# Fitting a nanobody to a YbaB/EbfC family protein

An arginine stands on one helix of this site, offering a positive charge at its tip and a long stem to rest against. It belongs to the target, a YbaB/EbfC family DNA-binding protein from Actinomycetes.

Target sequence: MSGPGTSLAASLLARVRKQRDLMQSLAEHTAAVSVRVTSRDQSVSAEVDAHGALSGLWLGSSAARLGADVLAKLIVDTAQEAARHAMERHAFLFKEFNARMAELEKTPLTCWDGSTFVPGEDPDAEKDAREVAGSPEDPAK

Starting nanobody: QVQLVETGGGLVQPGGSLRLSCTASGFTFGDPTTTWYRQAPGKQRELVAVIDSEYELTNYTDSVRGRFTISRDNTKNMVYLQMNSLKPEDTAVYYCNVFLGDSWGQGTQVTVSS

Backbone model:
Amino acid sequence: MSGPGTSLAASLLARVRKQRDLMQSLAEHTAAVSVRVTSRDQSVSAEVDAHGALSGLWLGSSAARLGADVLAKLIVDTAQEAARHAMERHAFLFKEFNARMAELEKTPLTCWDGSTFVPGEDPDAEKDAREVAGSPEDPAK
Amino acid sequence: QVQLVETGGGLVQPGGSLRLSCTASGFTFGDPTTTWYRQAPGKQRELVAVIDSEYELTNYTDSVRGRFTISRDNTKNMVYLQMNSLKPEDTAVYYCNVFLGDSWGQGTQVTVSS
């Protein structure tokens, strides 16, 4: 037996949970970004995370023969290439996340059919939804 | 609507190997990043391995690095998880999903027991 207030509270809680799931997916996938680039002569490999931070550096046996100035330049160039790719990947993830969040904000809080929707009848879920049930409007509109 | 099917689980002894398969279809986004997760009883679902669709870039949670390999067959829209040197702590239901996916398949049970 559910009234309009209970259905709206459940719908609001479901939206909050979806927002958390999207944020967690973004956080997990951002943390998993790892780009490794190897120089053309294979003397340097660099690995960079989503923020452009160097997380790994490997020098091949031929690196010792390059001299300090050449090697230093090659390390920087290799790391910068990895960073460009990593930041492009991060930007793509964030762009896709923003699009999905915008789509979610446009979704009505009640089910589109207006019927009983109970994603998991849980008295604590209704209690938690009561804490946020003061929303006067659909945030997406 | 994204549909996800996981297969390849089973019972295996410690040190054994399994290959899991993920079929994903019904994409509403570009080529998706695909991720294997696992959930042990009483635990939250955790990320295990990820493969980036564009460059086949991969990453793994530390506990499986060096033992598990994620790979993709773009011609069949399939993603695999090769699991070697299996340990009892790898026992879980394994799921695949896409970046920002909002639905889950049934998963495939992996049990590592002597």

Every structure and binding outcome here is computed, and none is measured. Residues are numbered sequentially along each chain, without an antibody numbering scheme.

At the start, the binder's Asp52 forms a salt bridge with that arginine, target Arg89. Binder Thr33, Thr35 and Tyr37 hydrogen-bond to target Arg89, His29 and Glu28, respectively. From the binder's CDR3 loop, Phe99 and Leu100 lie against a largely hydrophobic helical surface.

## Asp52Ser

Bottom line on Asp52Ser: poorer predicted binding. The CDR2 aspartate pairs with target Arg89, whereas neutral serine finds no lasting partner. The binder shifts, and its Thr33 and Tyr37 lose their hydrogen bonds, suggesting that the charge pair helps position it.

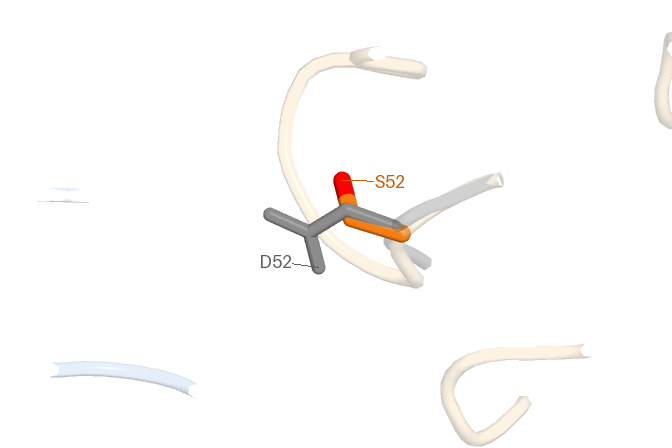
Asp52Ser, with the old side chain in gray and the new in orange; target residues, otherwise blue, are too distant to appear. These views use one predicted model apiece and draw its polar contacts as dashes; only those that persist from model to model count as bonds in the text.

## Phe99Ser

The way I see it, Phe99Ser is a large loss for predicted binding. The CDR3 ring rests against target Leu26, His29 and Leu93, and with serine no reliable placement emerges. A small polar group probably cannot cover that patch.

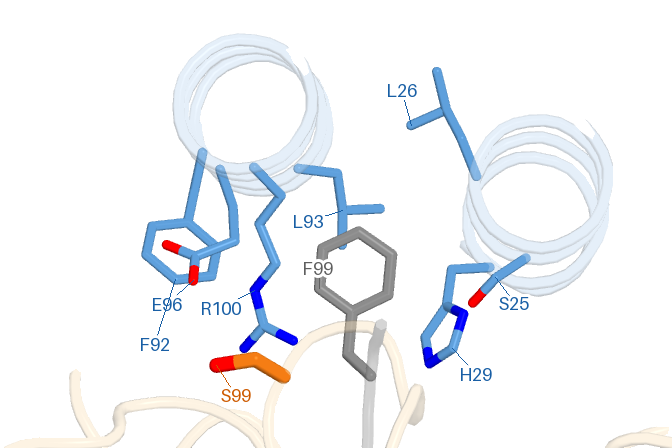
Phe99Ser beside target residues including Leu26, His29 and Leu93.

## Asp52Glu, Phe99Ser and Leu100Trp

Predicted binding, given Asp52Glu, Phe99Ser and Leu100Trp, drops sharply. The swaps lengthen the acid facing target Arg89, remove the phenyl ring, and enlarge the residue touching target Leu22, Glu96, Phe97 and Arg100. The resulting pose is too uncertain to read. Phe99Ser could explain the drop alone, so the other swaps cannot be judged.

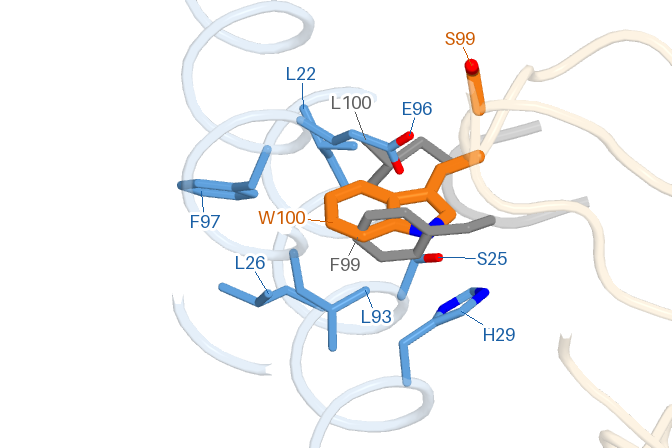
Leu100Trp and Phe99Ser near target Leu22, Leu26, His29, Leu93 and Phe97.

## Thr35Lys

Bottom line on Thr35Lys: much poorer predicted binding. This CDR1 threonine hydrogen-bonds to target His29, while the lysine design has no dependable pose. A long, charged side chain may not fit where the short hydroxyl does.

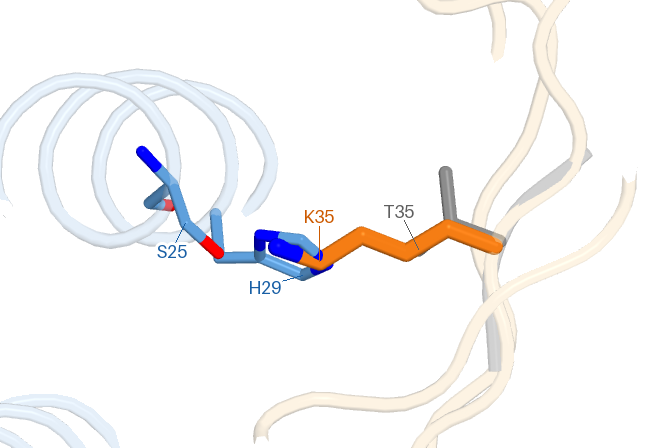
Thr35Lys laid onto the earlier pose, with target Ser25 and His29.

## Leu57Ser

As I see it, Leu57Ser is a gain for predicted binding. The CDR2 leucine only grazes target Ser34 and Val35. Serine nestles against target Ser34 and hydrogen-bonds to its backbone and that of Ala32. A small hydroxyl plausibly suits this spot, where a helix ends and leaves backbone groups available.

The pose also shifts, bringing binder Glu54 against target Arg89 and binder Tyr55 against target Val35. This becomes the best design so far, and Ser57 carries forward.

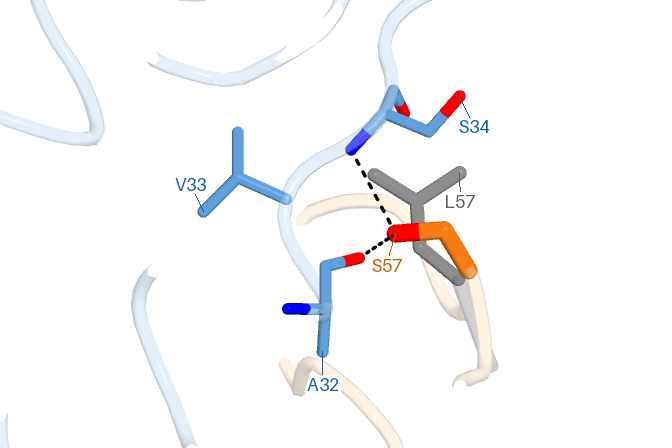
Leu57Ser with target Ala32, Val33 and Ser34.

## Gly30Ser

With Gly30Ser, modelled binding drops. Neither residue at this CDR1 position holds a contact with the target. Elsewhere, binder Glu54 and Tyr55 lose their packing against target Arg89, and the tyrosine leaves target Val35, although new hydrogen bonds form. The effect looks indirect, perhaps through loop shape.

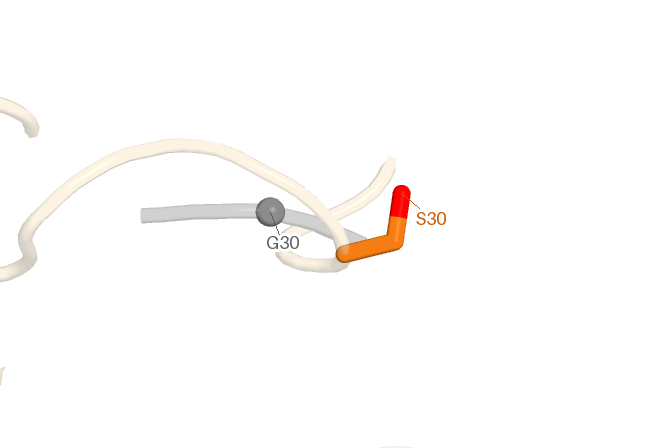
Gly30Ser, with no target residue near enough to draw.

## Ser57Val, Asn59Phe and Asp102Ile

Bottom line on Ser57Val, Asn59Phe and Asp102Ile: far poorer predicted binding. The two CDR2 swaps remove hydrogen bonds to the target backbone at Ala31, Ala32 and Ser34, though the phenylalanine still touches Ala32. In CDR3, isoleucine trades a faint brush with target Arg100 for contact with target Lys18, Asp21 and Leu22. The added packing may not repay the lost polar bonds, but no swap can be singled out.

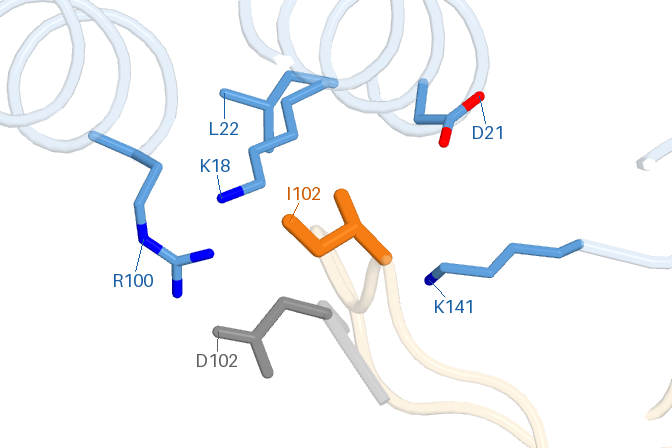
Asp102Ile near target Lys18, Asp21, Leu22 and Arg100.

## Val98Ser

The way I see it, Val98Ser is a loss for predicted binding. The CDR3 valine only skims target Ser25 and His29, and serine makes no stable contact. Binder Tyr37 also loses its hold on target Glu28, which may matter more than the local change.

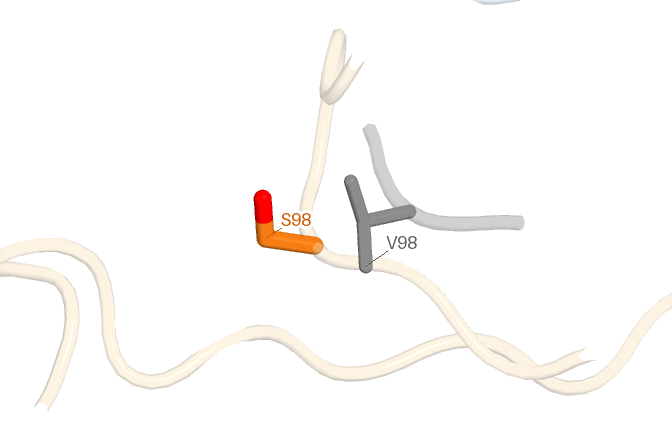
Val98Ser, with no target residue within drawing range.

## Glu54Tyr

Predicted binding, given Glu54Tyr, rises. Both residues at this CDR2 position lean on target Arg89, but an aromatic face may suit the arginine's flat, charged group better than another acid near binder Asp52. Meanwhile, binder Thr34 gains a hydrogen bond to target His29, and binder Thr33 lets go of target His29 and Arg89. Tyr54 joins Ser57 in the best design so far.

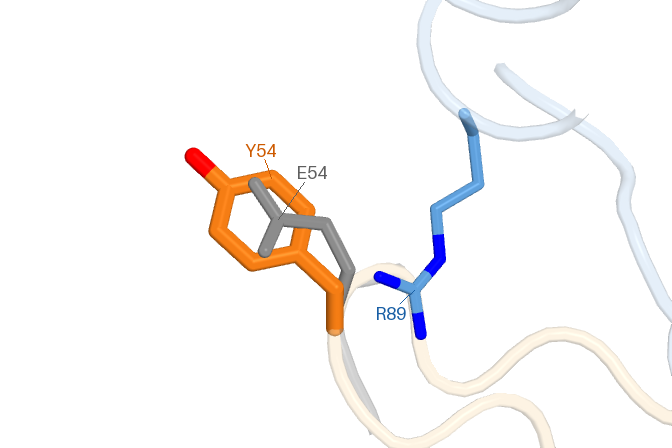
Glu54Tyr beside target Arg89.

## Val98Ser with Tyr54 in place

Bottom line on Val98Ser in this setting: much poorer predicted binding. Either side chain only brushes the target. However, binder Ser53 and Tyr54 lose their contacts with target Arg89, and the hydrogen bond to target His29 passes from binder Thr34 to Thr35. The contacts gained in this rearrangement apparently do not compensate.

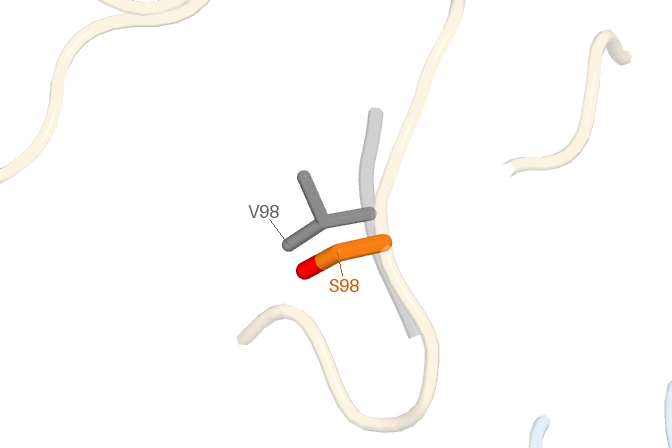
Val98Ser in the Tyr54 design, with no target residue close enough to show.

## Glu56Asp

To my eye, Glu56Asp is a loss for predicted binding. Neither acid in this CDR2 position steadily engages the target. Binder Asn59 slips off target Ala31, but the contacts otherwise offer little explanation.

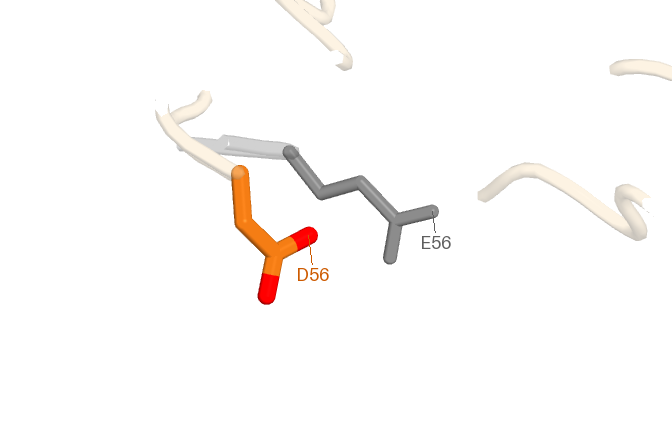
Glu56Asp, with the target too distant to draw.

## Phe29Ser, Thr33Ala and Val98Ser

Given Phe29Ser, Thr33Ala and Val98Ser, computed binding rises. The two CDR1 positions have no lasting target contact before or after, and binder Ser98 merely grazes target Ser25 and His29. The contacts do not explain the gain.

Because Val98Ser alone is unfavorable, its effect may depend on its companions, or they may simply outweigh it. All three swaps carry forward into the best design so far.

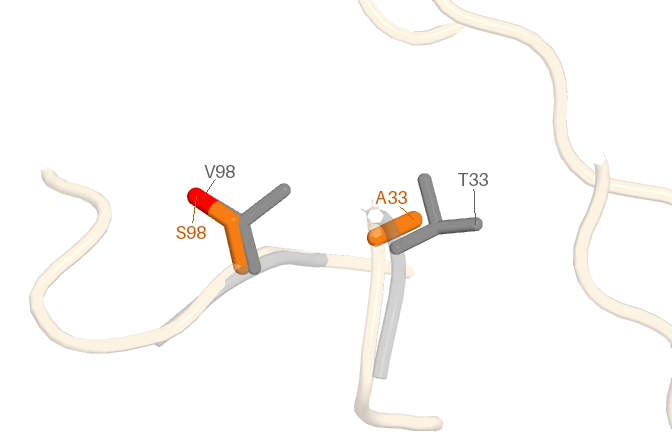
Val98Ser and Thr33Ala, with no target residue near enough to appear.

## Leu100Lys

Bottom line on Leu100Lys: far weaker predicted binding. The CDR3 leucine sits among target Leu22, Glu96, Phe97 and Arg100, with its backbone bonded to target Ser25. With lysine the pose shifts, and the position makes only a backbone hydrogen bond to target Arg100. A positive charge probably sits badly between greasy side chains and an arginine.

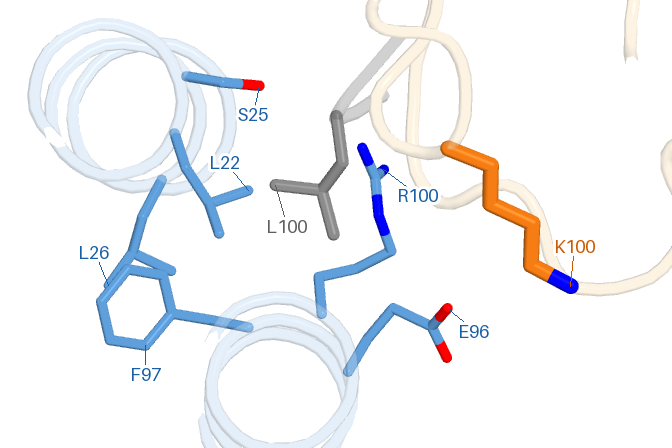
Leu100Lys with target Leu22, Ser25, Glu96, Phe97 and Arg100.

## Thr34Val, Ser53Thr and Ser57Leu

The way I see it, combining Thr34Val, Ser53Thr and Ser57Leu is a large loss for predicted binding. In CDR1, valine cannot keep the hydrogen bond to target His29. In CDR2, threonine drops the bond to target Arg89, and leucine gives up those to the target backbone at Ala32 and Ser34. The binder shifts and loses packing around target Glu28. The missing bonds are a plausible cause, though each swap's share is unknown.

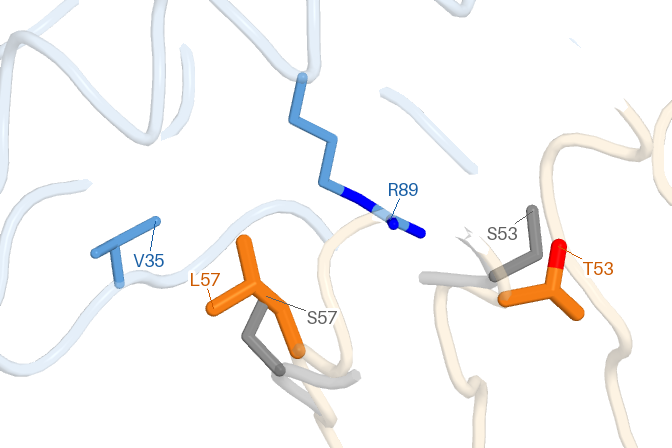
Ser57Leu and Ser53Thr with target Val35 and Arg89.

## Ser53Leu

Predicted binding, given Ser53Leu, stays about level. The CDR2 serine's hydrogen bond to target Arg89 gives way to a glancing touch, while binder Thr34 gains packing against target His29. That bond therefore seems dispensable, or easily offset. The swap is not kept.

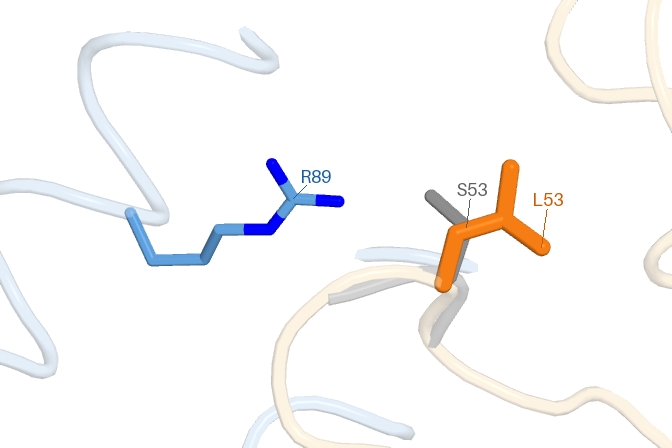
Ser53Leu beside target Arg89.

## Phe29Ser, Thr33Ala, Glu54Tyr, Leu57Ser and Val98Ser together

The best design overall carries these five swaps. It has a confidently modelled interface and is predicted to bind far better than the starting nanobody.

Final sequence: QVQLVETGGGLVQPGGSLRLSCTASGFTSGDPATTWYRQAPGKQRELVAVIDSYYESTNYTDSVRGRFTISRDNTKNMVYLQMNSLKPEDTAVYYCNSFLGDSWGQGTQVTVSS

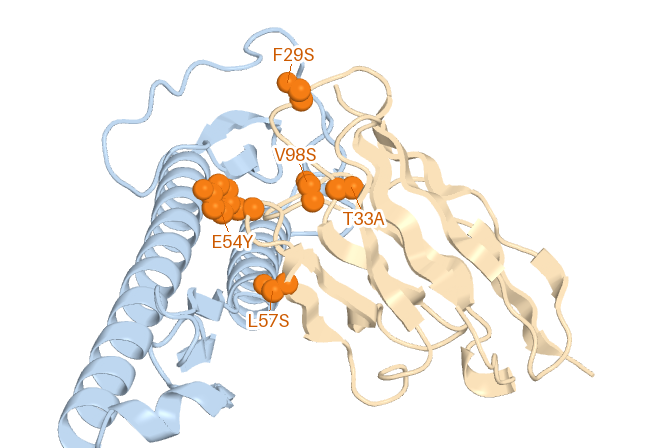
The final complex, with the target pale blue, the binder pale orange and the swapped side chains as orange spheres.

## What this target wants

The predictions favor hydrophobic side chains at binder positions 99 and 100, with phenylalanine and leucine covering target Leu22, Leu26, Leu93 and Phe97. Around target Arg89, they favor an aspartate at binder position 52 and a tyrosine at 54, with Tyr55 packed alongside. Binder position 53 accepts either serine or leucine.

Small polar residues complete the modelled interface: binder Ser57 bonds to the target backbone at the helix's end, and binder Thr34 meets target His29. Framework Tyr37 holds target Glu28, though no swap tests it directly.

On the binder, the predictions argue against serine at 52 or 99, lysine at 35 or 100, and greasy residues at 57. They also call for care at positions 30, 56 and 98, where swaps change the outcome despite little or no direct contact with the target.